User: Which surface of the target does this antibody Fv cover? The target is a YCII-related domain-containing protein from Cryptococcaceae.

Target: MPRFLVYAPDHPDYLEKRLAVRTEHLARAKIDDNAGIVLYSGPILPRPGTKAREASLPEGTPNIAGSFMVYKMDTLEQVWARLKEDVYWRADIWDKERIIVEELLN

Starting Fv: VH: EVQLVESGAEVKKPGSSVKVSCKASGGSFGNHFYSWVRQAPGQGLEWMGRIMLLSDYIRYAQKFQGRVTITADESTSTAYMELSSLRSEDTAVYYCARRLRGAPPTSLAYWGQGTTVTVSS VL: QSALTQPASVSGSLGQSVTISCTGTSSDVGDLRFLSWYQQHPGKAPNLMIYDTTRASGVSNRFSGSKSGNTASLTISGLQAEDEADYYCSSRASSREIVFGGGTKLTVL

Predicted starting complex, target first:
């Protein structure tokens, strides 16, 4: 079964908006993990040297600028369909114009 | 290598419509963003909209909202831009452009040769 | 009238350096997000030169871009006759539209 890399950066300065819906995102991520369609996923740090990376945040607040996923699915179309279901897509957290989906070499 | 080949020049009357095509080479057509940019004679560049077929993502510049329709056909690897209710001000060269994958939304690295549309009575 | 303001023209002598400015004059483009630069010779399609801080493939290191506050700059060093062209900056507005600057005509003396 093909594997797909997804890089899904957030809109600039959307950390607060992301955190407001993060619980729903994590709940769906657990469902995907249990179904065996997500091989690896996680949040992405802001790039070094940016204002976002150097921001002072409240204690315990994760500093996140996007998501990555490795999906195990049959088609590129199925990956895009899954992304459109995500709360981060629906709530406009991910910058839809900067999402990358690439098939990985087996 | 990526090539974008646009349809030929058109002469139109005011009030009519024009549909410009942009055939892409290089594979993975639906997984790329395609933009339409126009340039009136002696004027600057003006972004009209963009499409990515696989994500069903379409966005139009507000100036053209209601007059522009951007579509794409995976089977022919072709993007289309249709502009309706043409006026003399719509006389311009119309470019299709594809950006670098993974680069910022403004990184239009590949351009068609341009399609001249002339609107005159 | 573009929300990205460029000088209408600049000039420089062969071998010299010039800087072309691009200023975001409204709140929706003032952050200059995803700032890019294009070169356009007469009768040709635009050619991507710089996106953010990266030179596009095949672009000479004589071209460099920088940004401070609401102003970005394209610097061209060691001017050559071939650099005579129109130059446009571009940014994505908070509305998610792509905005081009009004363009700058560079004359090489």
């Amino acid at each position: 079964m093909p594997r797909f890399l997804v890089y899904a950066p957030d809109h600039p300065d959307y950390l607060e908006k992301r955190l407001a819906v993060r619980t729903e995102h994590l709940a769906r991520a657990k469902i995907d993990d249990n179904a065996g369609i997500v091989l690896y996923s996680g949040p992405i740090l802001p790039r070094p040297g940016t204002k976002a990376r150097e921001a002072s945040l409240p204690e315990g607040t994760p500093n996140i600028a996007g998501s990555f996923m490795v999906y195990k699915m049959d088609t590129l179309e199925q990956v895009w369909a899954r992304l459109k279901e995500d709360v981060y897509w629906r709530a406009d957290i991910w910058d839809k114009e900067r999402i990358i989906v690439e098939e990985l070499l087996n | 290598e990526v090539q974008l080949v646009e349809s030929g020049a058109e002469v139109k009357k005011p009030g009519s419509s024009v549909k410009v095509s942009c055939k892409a080479s290089g594979g993975s057509f639906g997984n790329h963003f395609y933009s339409w940019v126009r340039q009136a004679p002696g004027q600057g560049l003006e972004w009209m909209g963009r499409i990515m077929l696989l994500s069903d993502y379409i966005r139009y510049a507000q100036k053209f909202q209601g007059r522009v329709t951007i579509t794409a056909d995976e089977s022919t690897s072709t993007a289309y831009m249709e502009l309706s209710s043409l006026r003399s001000e719509d006389t311009a060269v119309y470019y299709c452009a594809r950006r670098l994958r993974g680069a910022p939304p403004t990184s239009l690295a590949y351009w068609g040769q341009g399609t001249t549309v002339t609107v005159s009575s | 009238q573009s929300a990205l303001t460029q000088p209408a023209s600049v000039s420089g002598s062969l071998g010299q350096s010039v800087t072309i400015s691009c200023t975001g004059t409204s709140s929706d483009v003032g952050d200059l997000r995803f700032l890019s630069w294009y070169q356009q010779h007469p009768g040709k399609a635009p050619n991507l030169m710089i996106y953010d801080t990266t030179r596009a493939s095949g672009v000479s290191n004589r071209f460099s871009g920088s940004k401070s506050g609401n102003t970005a700059s394209l610097t061209i060093s060691g001017l050559q006759a071939e650099d005579e062209a129109d130059y446009y900056c571009s940014s994505r507005a908070s509305s998610r539209e792509i905005v081009f600057g009004g363009g700058t005509k560079l004359t090489v003396l």

Reply: It covers a helical patch around Leu76, Trp80 and Lys84, a charged stretch from Asp92 to Glu102, and a loop around His11. Nothing here comes from an assay: structures and effects on binding are all computed. Numbering is sequential along each chain. Binder residues are marked heavy or light; all others are the target's.

User: The opening round combines heavy Phe33Tyr, heavy Ser55Glu and light Arg96Tyr. Heavy Phe33 touches Glu97 and heavy Ser55 touches Trp80, while light Arg96 hydrogen-bonds to His11 and Tyr14 and pairs with Asp92. Which should bind more tightly, this variant or the start?

Reply: The start, by a wide predicted margin, so it remains the running best. The variant cannot be placed reliably on the target. Losing the arginine or putting a charge beside Trp80 could be responsible.

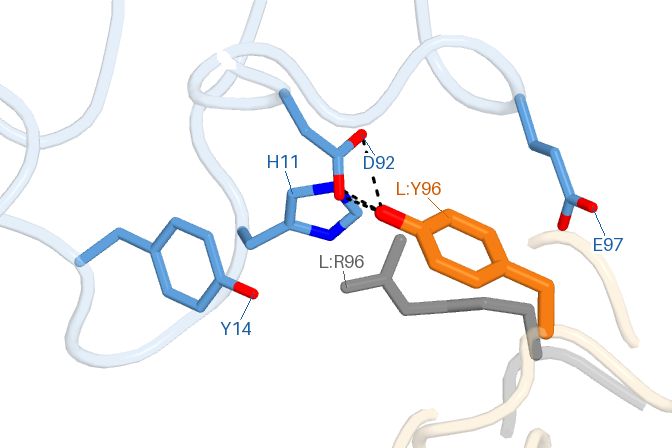
Light Arg96Tyr near His11, Tyr14, Asp92 and Glu97, with the old side chain gray, the new one orange and target residues blue. Throughout, dashed lines are the polar contacts of just the one model drawn; the description keeps to bonds found in a majority of the models.

User: Heavy Pro105 rests against Arg98. Would heavy Pro105Val make a stronger or a weaker candidate?

Reply: Weaker, the prediction suggests. Valine lies against Glu97 instead. Proline's rigid ring may help shape the loop to meet Arg98.

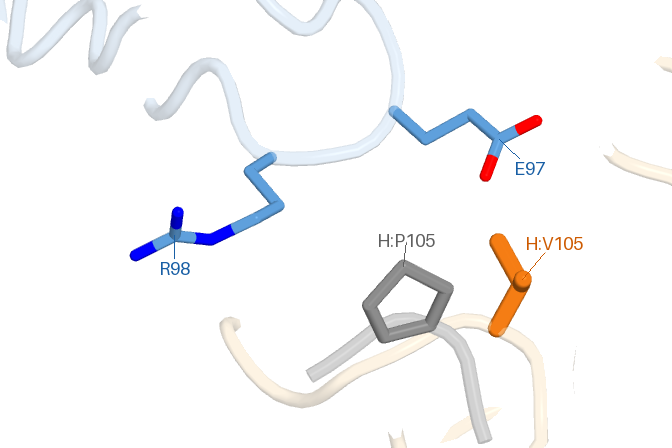
Heavy Pro105Val beside Glu97 and Arg98.

User: Heavy Arg50 forms a salt bridge with Glu97, light Arg33 touches Pro12 and pairs with Asp13, and light Phe34 meets Arg98. Are heavy Arg50Lys, light Arg33His and light Phe34Leu together favourable or unfavourable?

Reply: Favourable, as modelled, and all three enter the running best. Lysine keeps the Glu97 bridge, neither new light residue holds a steady contact, and heavy Arg101 stops nestling against Glu102, though their bridge remains. The old light contacts appear dispensable, but the contacts do not explain the gain.

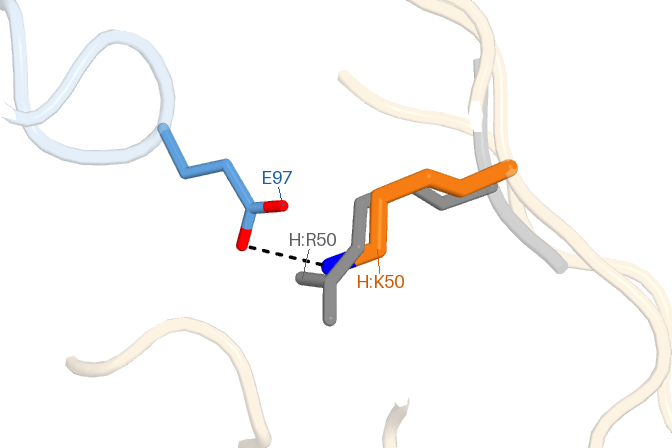
Heavy Arg50Lys beside Glu97.

User: Next come heavy Met52Asn, heavy Ser55Ala and heavy Arg101Tyr. The methionine touches Trp80, the serine now touches Trp80 and Trp89, and the arginine pairs with Glu102. Does the variant or the running best bind more tightly?

Reply: The running best, by far, in the prediction. Asparagine loses Trp80, while alanine keeps only that contact. Tyrosine lies against Ile100 and Glu102 and hydrogen-bonds to the Val101 backbone. Bridges from heavy Asp56 to Lys84 and heavy Arg59 to Glu97 disappear. Removing methionine's nonpolar cover from Trp80 is one plausible cost.

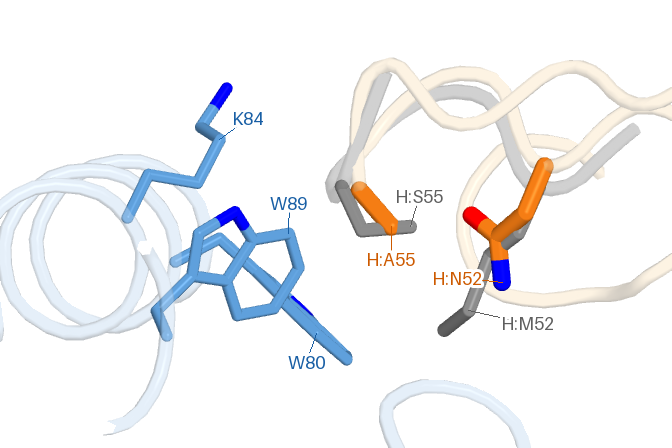
Heavy Ser55Ala and heavy Met52Asn near Trp80, Lys84 and Trp89.

User: Would heavy Ser55Arg, replacing the serine against Trp80 and Trp89, give a stronger or a weaker candidate?

Reply: Much weaker, by the prediction. Arginine keeps those contacts and adds hydrogen bonds involving backbone atoms with Lys84, Lys96 and Ile99. However, heavy Asn31 loses its bond to Trp80, and heavy Arg59 its Glu97 bridge. The long, charged side chain probably disturbs its neighbours.

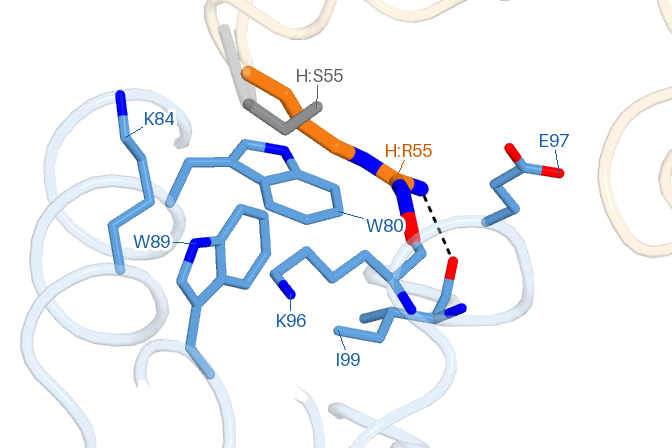
Heavy Ser55Arg among Trp80, Lys84, Trp89, Lys96, Glu97 and Ile99.

User: At that same serine by the tryptophans, is heavy Ser55Ala alone favourable or unfavourable?

Reply: Neither; it is predicted to be neutral, and serine stays. Alanine still touches Trp80, though the Trp89 contact and the heavy Arg59 bridge go. Small size seems to matter more here than the hydroxyl.

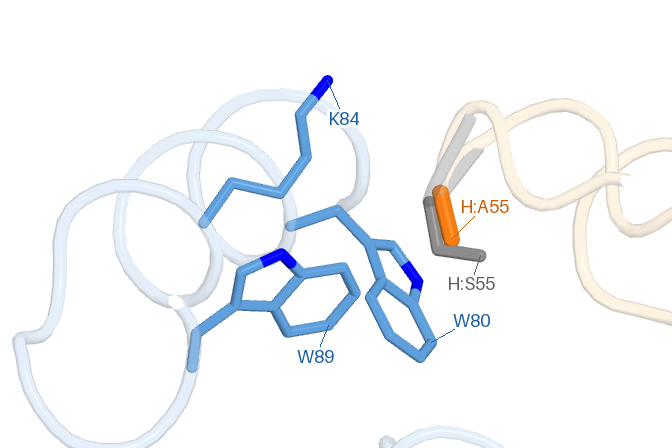
Heavy Ser55Ala near Trp80, Lys84 and Trp89.

User: Heavy Lys50 pairs with Glu97, heavy Arg101 with Glu102, and light Arg96 engages His11, Tyr14 and Asp92. Compare heavy Lys50His, heavy Arg101Tyr and light Arg96Asn together with the running best: which binds more tightly?

Reply: The running best is expected to. Histidine hydrogen-bonds to Glu97, tyrosine again meets Ile100, Val101 and Glu102, and asparagine only grazes His11 and Glu97. Heavy Asn31 also loses its Trp80 bond. Each swap gives up a salt bridge, which likely hurts on this acidic surface, though their shares are unknown.

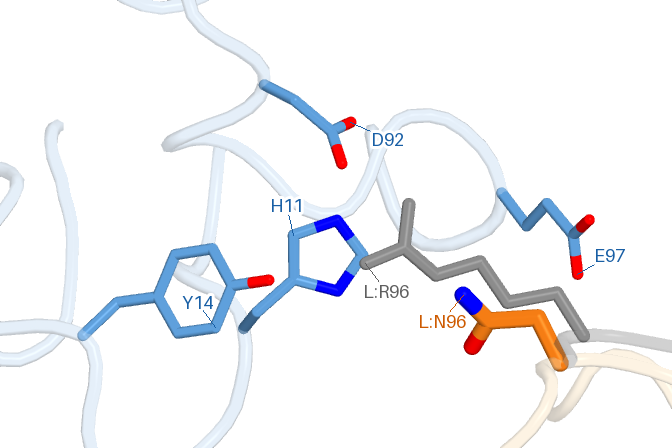
Light Arg96Asn near His11, Tyr14, Asp92 and Glu97.

User: Heavy Tyr57 lies across Lys96 and Glu97, hydrogen-bonding to the latter. Would heavy Tyr57Arg bind more strongly or more weakly?

Reply: Far more weakly, as computed. Arginine bridges to Glu97, and the heavy Leu54 backbone gains a bond to Lys84, but the new positive charge sits close to Lys96. Repulsion probably outweighs the gains, whereas a neutral ring can lie against both charges.

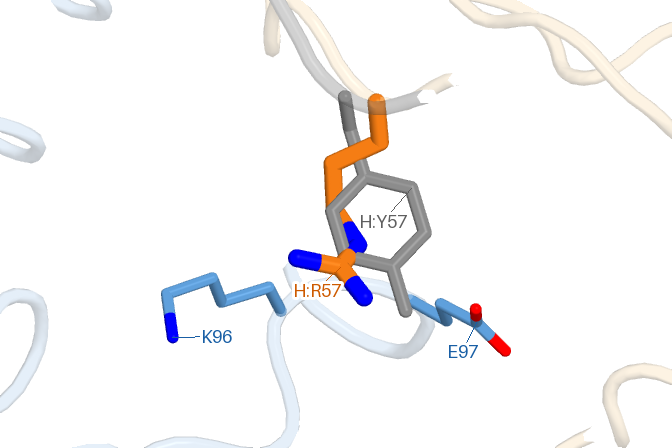
Heavy Tyr57Arg beside Lys96 and Glu97.

User: Heavy Lys50 pairs with Glu97, heavy Leu53 has no lasting contact, and heavy Ser55 meets Trp80 and Trp89. Is combining heavy Lys50Arg, heavy Leu53Pro and heavy Ser55Ala favourable or unfavourable?

Reply: Unfavourable, in the prediction. Arginine keeps the bridge, proline stays off the target, and alanine touches Trp80 while its backbone bonds to Lys84. Heavy Tyr57 gains Trp89 but loses its Glu97 hydrogen bond, and heavy Asp56 loses its Lys84 bridge. Proline may reshape the loop, although the arginine could contribute.

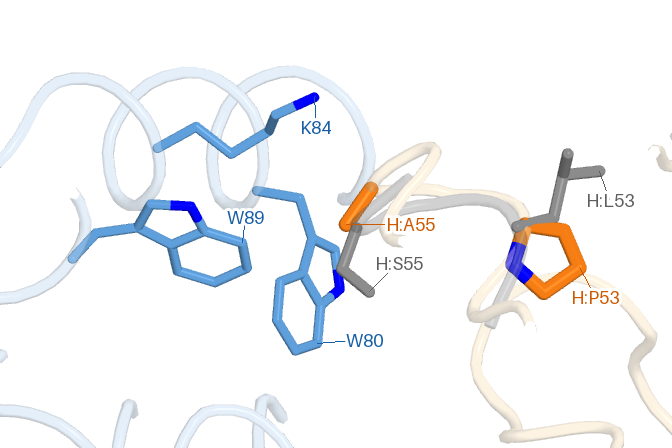
Heavy Ser55Ala and heavy Leu53Pro with Trp80, Lys84 and Trp89.

User: Consider heavy Leu54Asp, heavy Tyr57Phe and heavy Arg59Gly. The leucine covers Leu76 and Trp80, the tyrosine meets Lys96 and Glu97, and the arginine pairs with Glu97. Which binds more tightly, variant or running best?

Reply: The running best, with a large predicted lead. Aspartate keeps Trp80 and bonds to Lys84 through its backbone, but leaves Leu76. Phenylalanine stays in place without the hydrogen bond, and glycine loses the bridge. A charge on the nonpolar patch and a looser hold on Glu97 may both count.

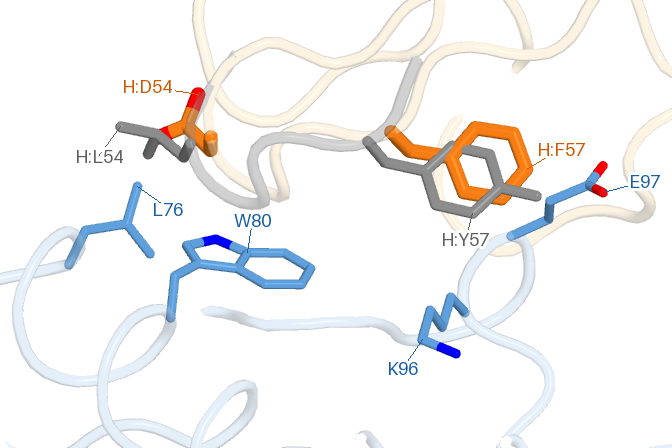
Heavy Leu54Asp and heavy Tyr57Phe near Leu76, Trp80, Lys96 and Glu97.

User: Heavy Asn31 touches Leu76 and hydrogen-bonds to Trp80 and the Val101 backbone. Would heavy Asn31Ala, with heavy Lys50Arg at Glu97 and heavy Ser55Ala at Trp80 and Trp89, make a stronger or a weaker candidate?

Reply: Weaker, as modelled. Heavy Arg50 and heavy Ala55 preserve their positions' contacts, but heavy Ala31 merely brushes Leu76. The amide's lost hydrogen bonds are a likely cost, though this round does not isolate them.

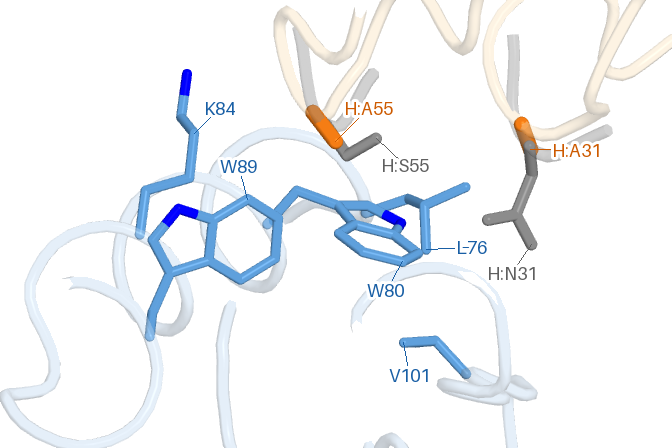
Heavy Ser55Ala and heavy Asn31Ala near Leu76, Trp80, Lys84, Trp89 and Val101.

User: Light Arg92 forms salt bridges with Asp95 and Glu97. Is light Arg92His favourable or unfavourable?

Reply: Strongly unfavourable, by the prediction. Histidine scarcely reaches Glu97. Heavy Arg99 gains a Glu97 bridge as heavy Arg59 loses its own, heavy Pro105 leaves Arg98, and heavy Glu74 nears the like-charged Glu77. A shorter, mostly neutral side chain apparently cannot span the acids as arginine does.

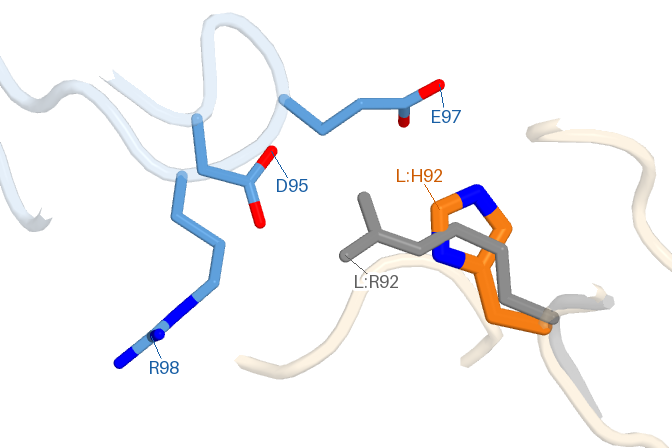
Light Arg92His near Asp95, Glu97 and Arg98.

User: Heavy Ser55Asp changes the serine against Trp80 and Trp89. Compared with the running best, which binds more tightly?

Reply: The running best is predicted to, by a long way. The variant has no dependable placement, so its contacts are unknown. With alanine tolerated and arginine also costly, this site seems to need something small and uncharged.

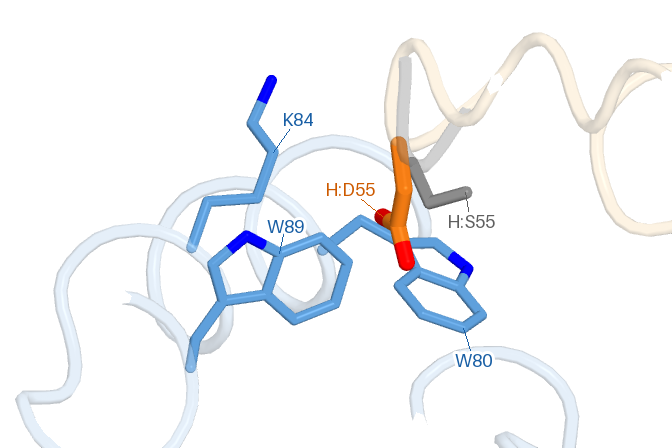
Heavy Ser55Asp laid onto the earlier design's pose, near Trp80, Lys84 and Trp89.

User: Heavy Arg99 hydrogen-bonds to the Glu97 backbone. Would heavy Arg99Glu give a stronger or a weaker candidate?

Reply: Stronger, the prediction suggests, and the swap joins the running best. Glutamate hardly touches Glu97, while heavy Pro105 gains contact with that residue. The contacts explain little here; perhaps the swap eases crowding among the binder's own positive charges.

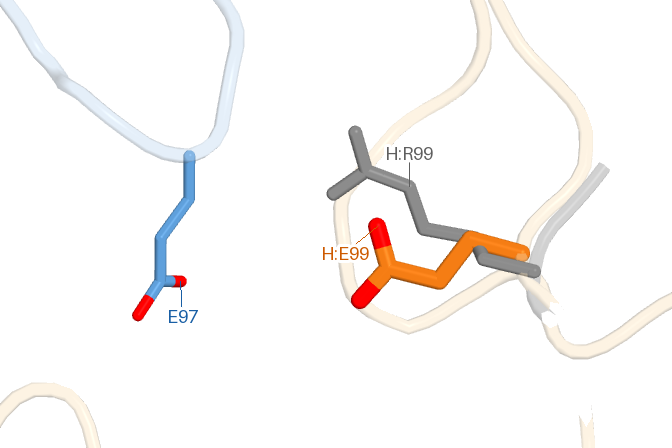
Heavy Arg99Glu near Glu97.

User: Heavy Lys50 lies against Glu97 and pairs with its charge. Is heavy Lys50Asn favourable or unfavourable?

Reply: Very unfavourable, as computed. Asparagine offers Glu97 only a hydrogen bond, and heavy Tyr57 loses its own. New contacts from heavy Phe33 to Lys96 and heavy Ser55 to Trp89 do not compensate. This position probably needs both reach and positive charge.

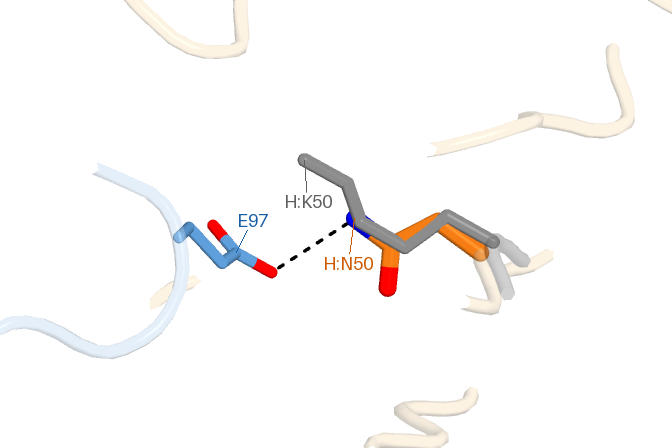
Heavy Lys50Asn beside Glu97.

User: Light Asp52 has no consistent contact with the target. Which binds more tightly, light Asp52Ala or the running best?

Reply: Neither; they are predicted to be equivalent, so aspartate stays. Alanine also makes no lasting contact, which likely explains the indifference, although heavy Pro105 slips off Glu97.

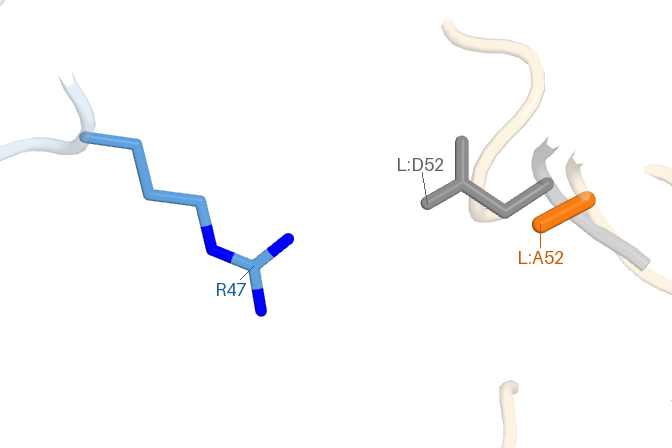
Light Asp52Ala with the target's Arg47.

User: Heavy Leu54 touches Leu76, Glu77 and Trp80, light Asp52 has no steady partner, and light Arg92 bridges Asp95 and Glu97. Would heavy Leu54Trp, light Asp52Trp and light Arg92Tyr together be stronger or weaker?

Reply: Much weaker, in the prediction, with no trustworthy pose to inspect. Losing light Arg92 is a plausible cause, given the histidine result, but either bulky tryptophan may also interfere.

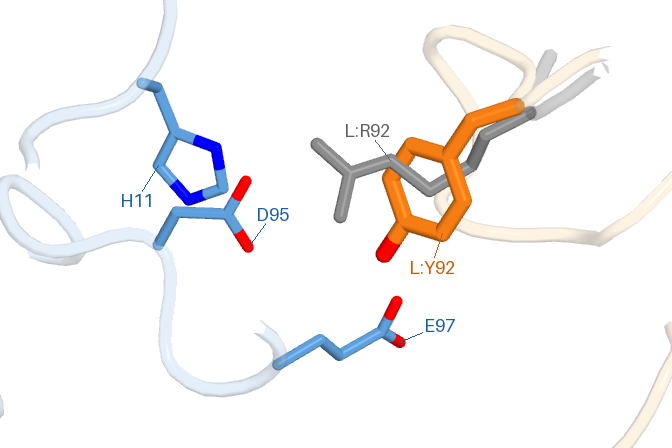
Light Arg92Tyr laid onto the earlier design's pose, near His11, Asp95 and Glu97.

User: Heavy Phe33 rests against Glu97. Is heavy Phe33His favourable or unfavourable?

Reply: Sharply unfavourable, as modelled. Histidine still meets Glu97, but heavy Glu99 now sits close to that like charge. The larger, nonpolar phenylalanine ring may help keep the acids apart.

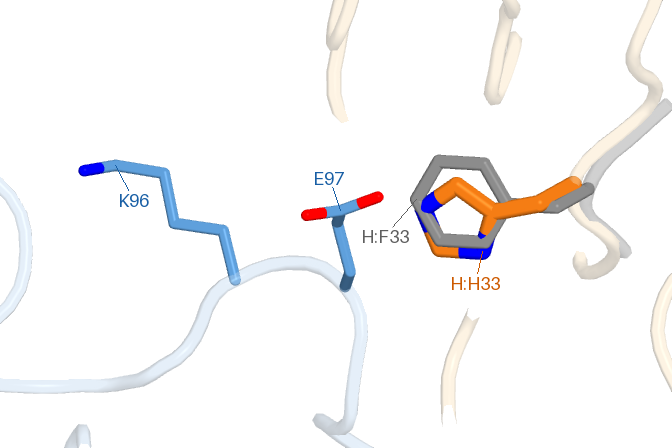
Heavy Phe33His beside Lys96 and Glu97.

User: Which design comes out best overall?

Reply: The one carrying heavy Arg50Lys, heavy Arg99Glu, light Arg33His and light Phe34Leu. It is predicted to bind far better than the start, with a confidently modelled interface.

Final Fv: VH: EVQLVESGAEVKKPGSSVKVSCKASGGSFGNHFYSWVRQAPGQGLEWMGKIMLLSDYIRYAQKFQGRVTITADESTSTAYMELSSLRSEDTAVYYCARELRGAPPTSLAYWGQGTTVTVSS VL: QSALTQPASVSGSLGQSVTISCTGTSSDVGDLHLLSWYQQHPGKAPNLMIYDTTRASGVSNRFSGSKSGNTASLTISGLQAEDEADYYCSSRASSREIVFGGGTKLTVL

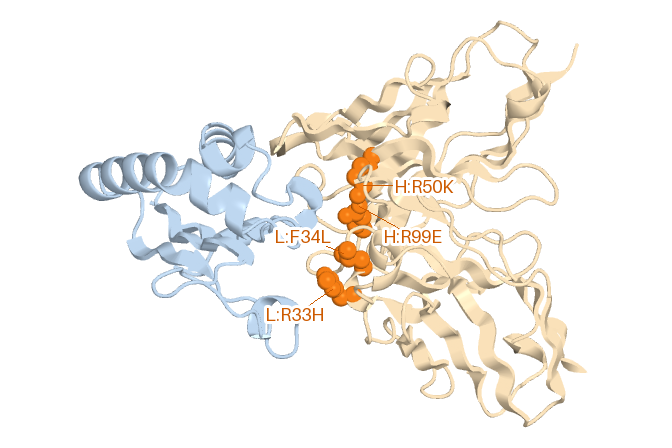
The whole final complex, with the target pale blue, the binder pale orange and side chains that differ from the start as orange spheres.

User: What does this target want from a binder?

Reply: The predictions favour a precise arrangement around Glu97: long, positive side chains at heavy 50 and light 92, phenylalanine at heavy 33, and a neutral tyrosine at heavy 57, next to Lys96. Placement of charge matters more than its amount, since heavy 99 does better with glutamate than arginine. Against Trp80, they favour a small, uncharged residue at heavy 55, and against Arg98, proline over valine at heavy 105.

Combined swaps suggest, less firmly, keeping nonpolar heavy Met52 and heavy Leu54 on the Trp80 patch, the hydrogen-bonding amide of heavy Asn31, and the arginines at light 96 and heavy 101 that meet Asp92 and Glu102.

The predictions argue against charge at heavy 55, arginine beside Lys96, histidine at heavy 33, and shorter, neutral replacements for the salt bridges of heavy Lys50 and light Arg92.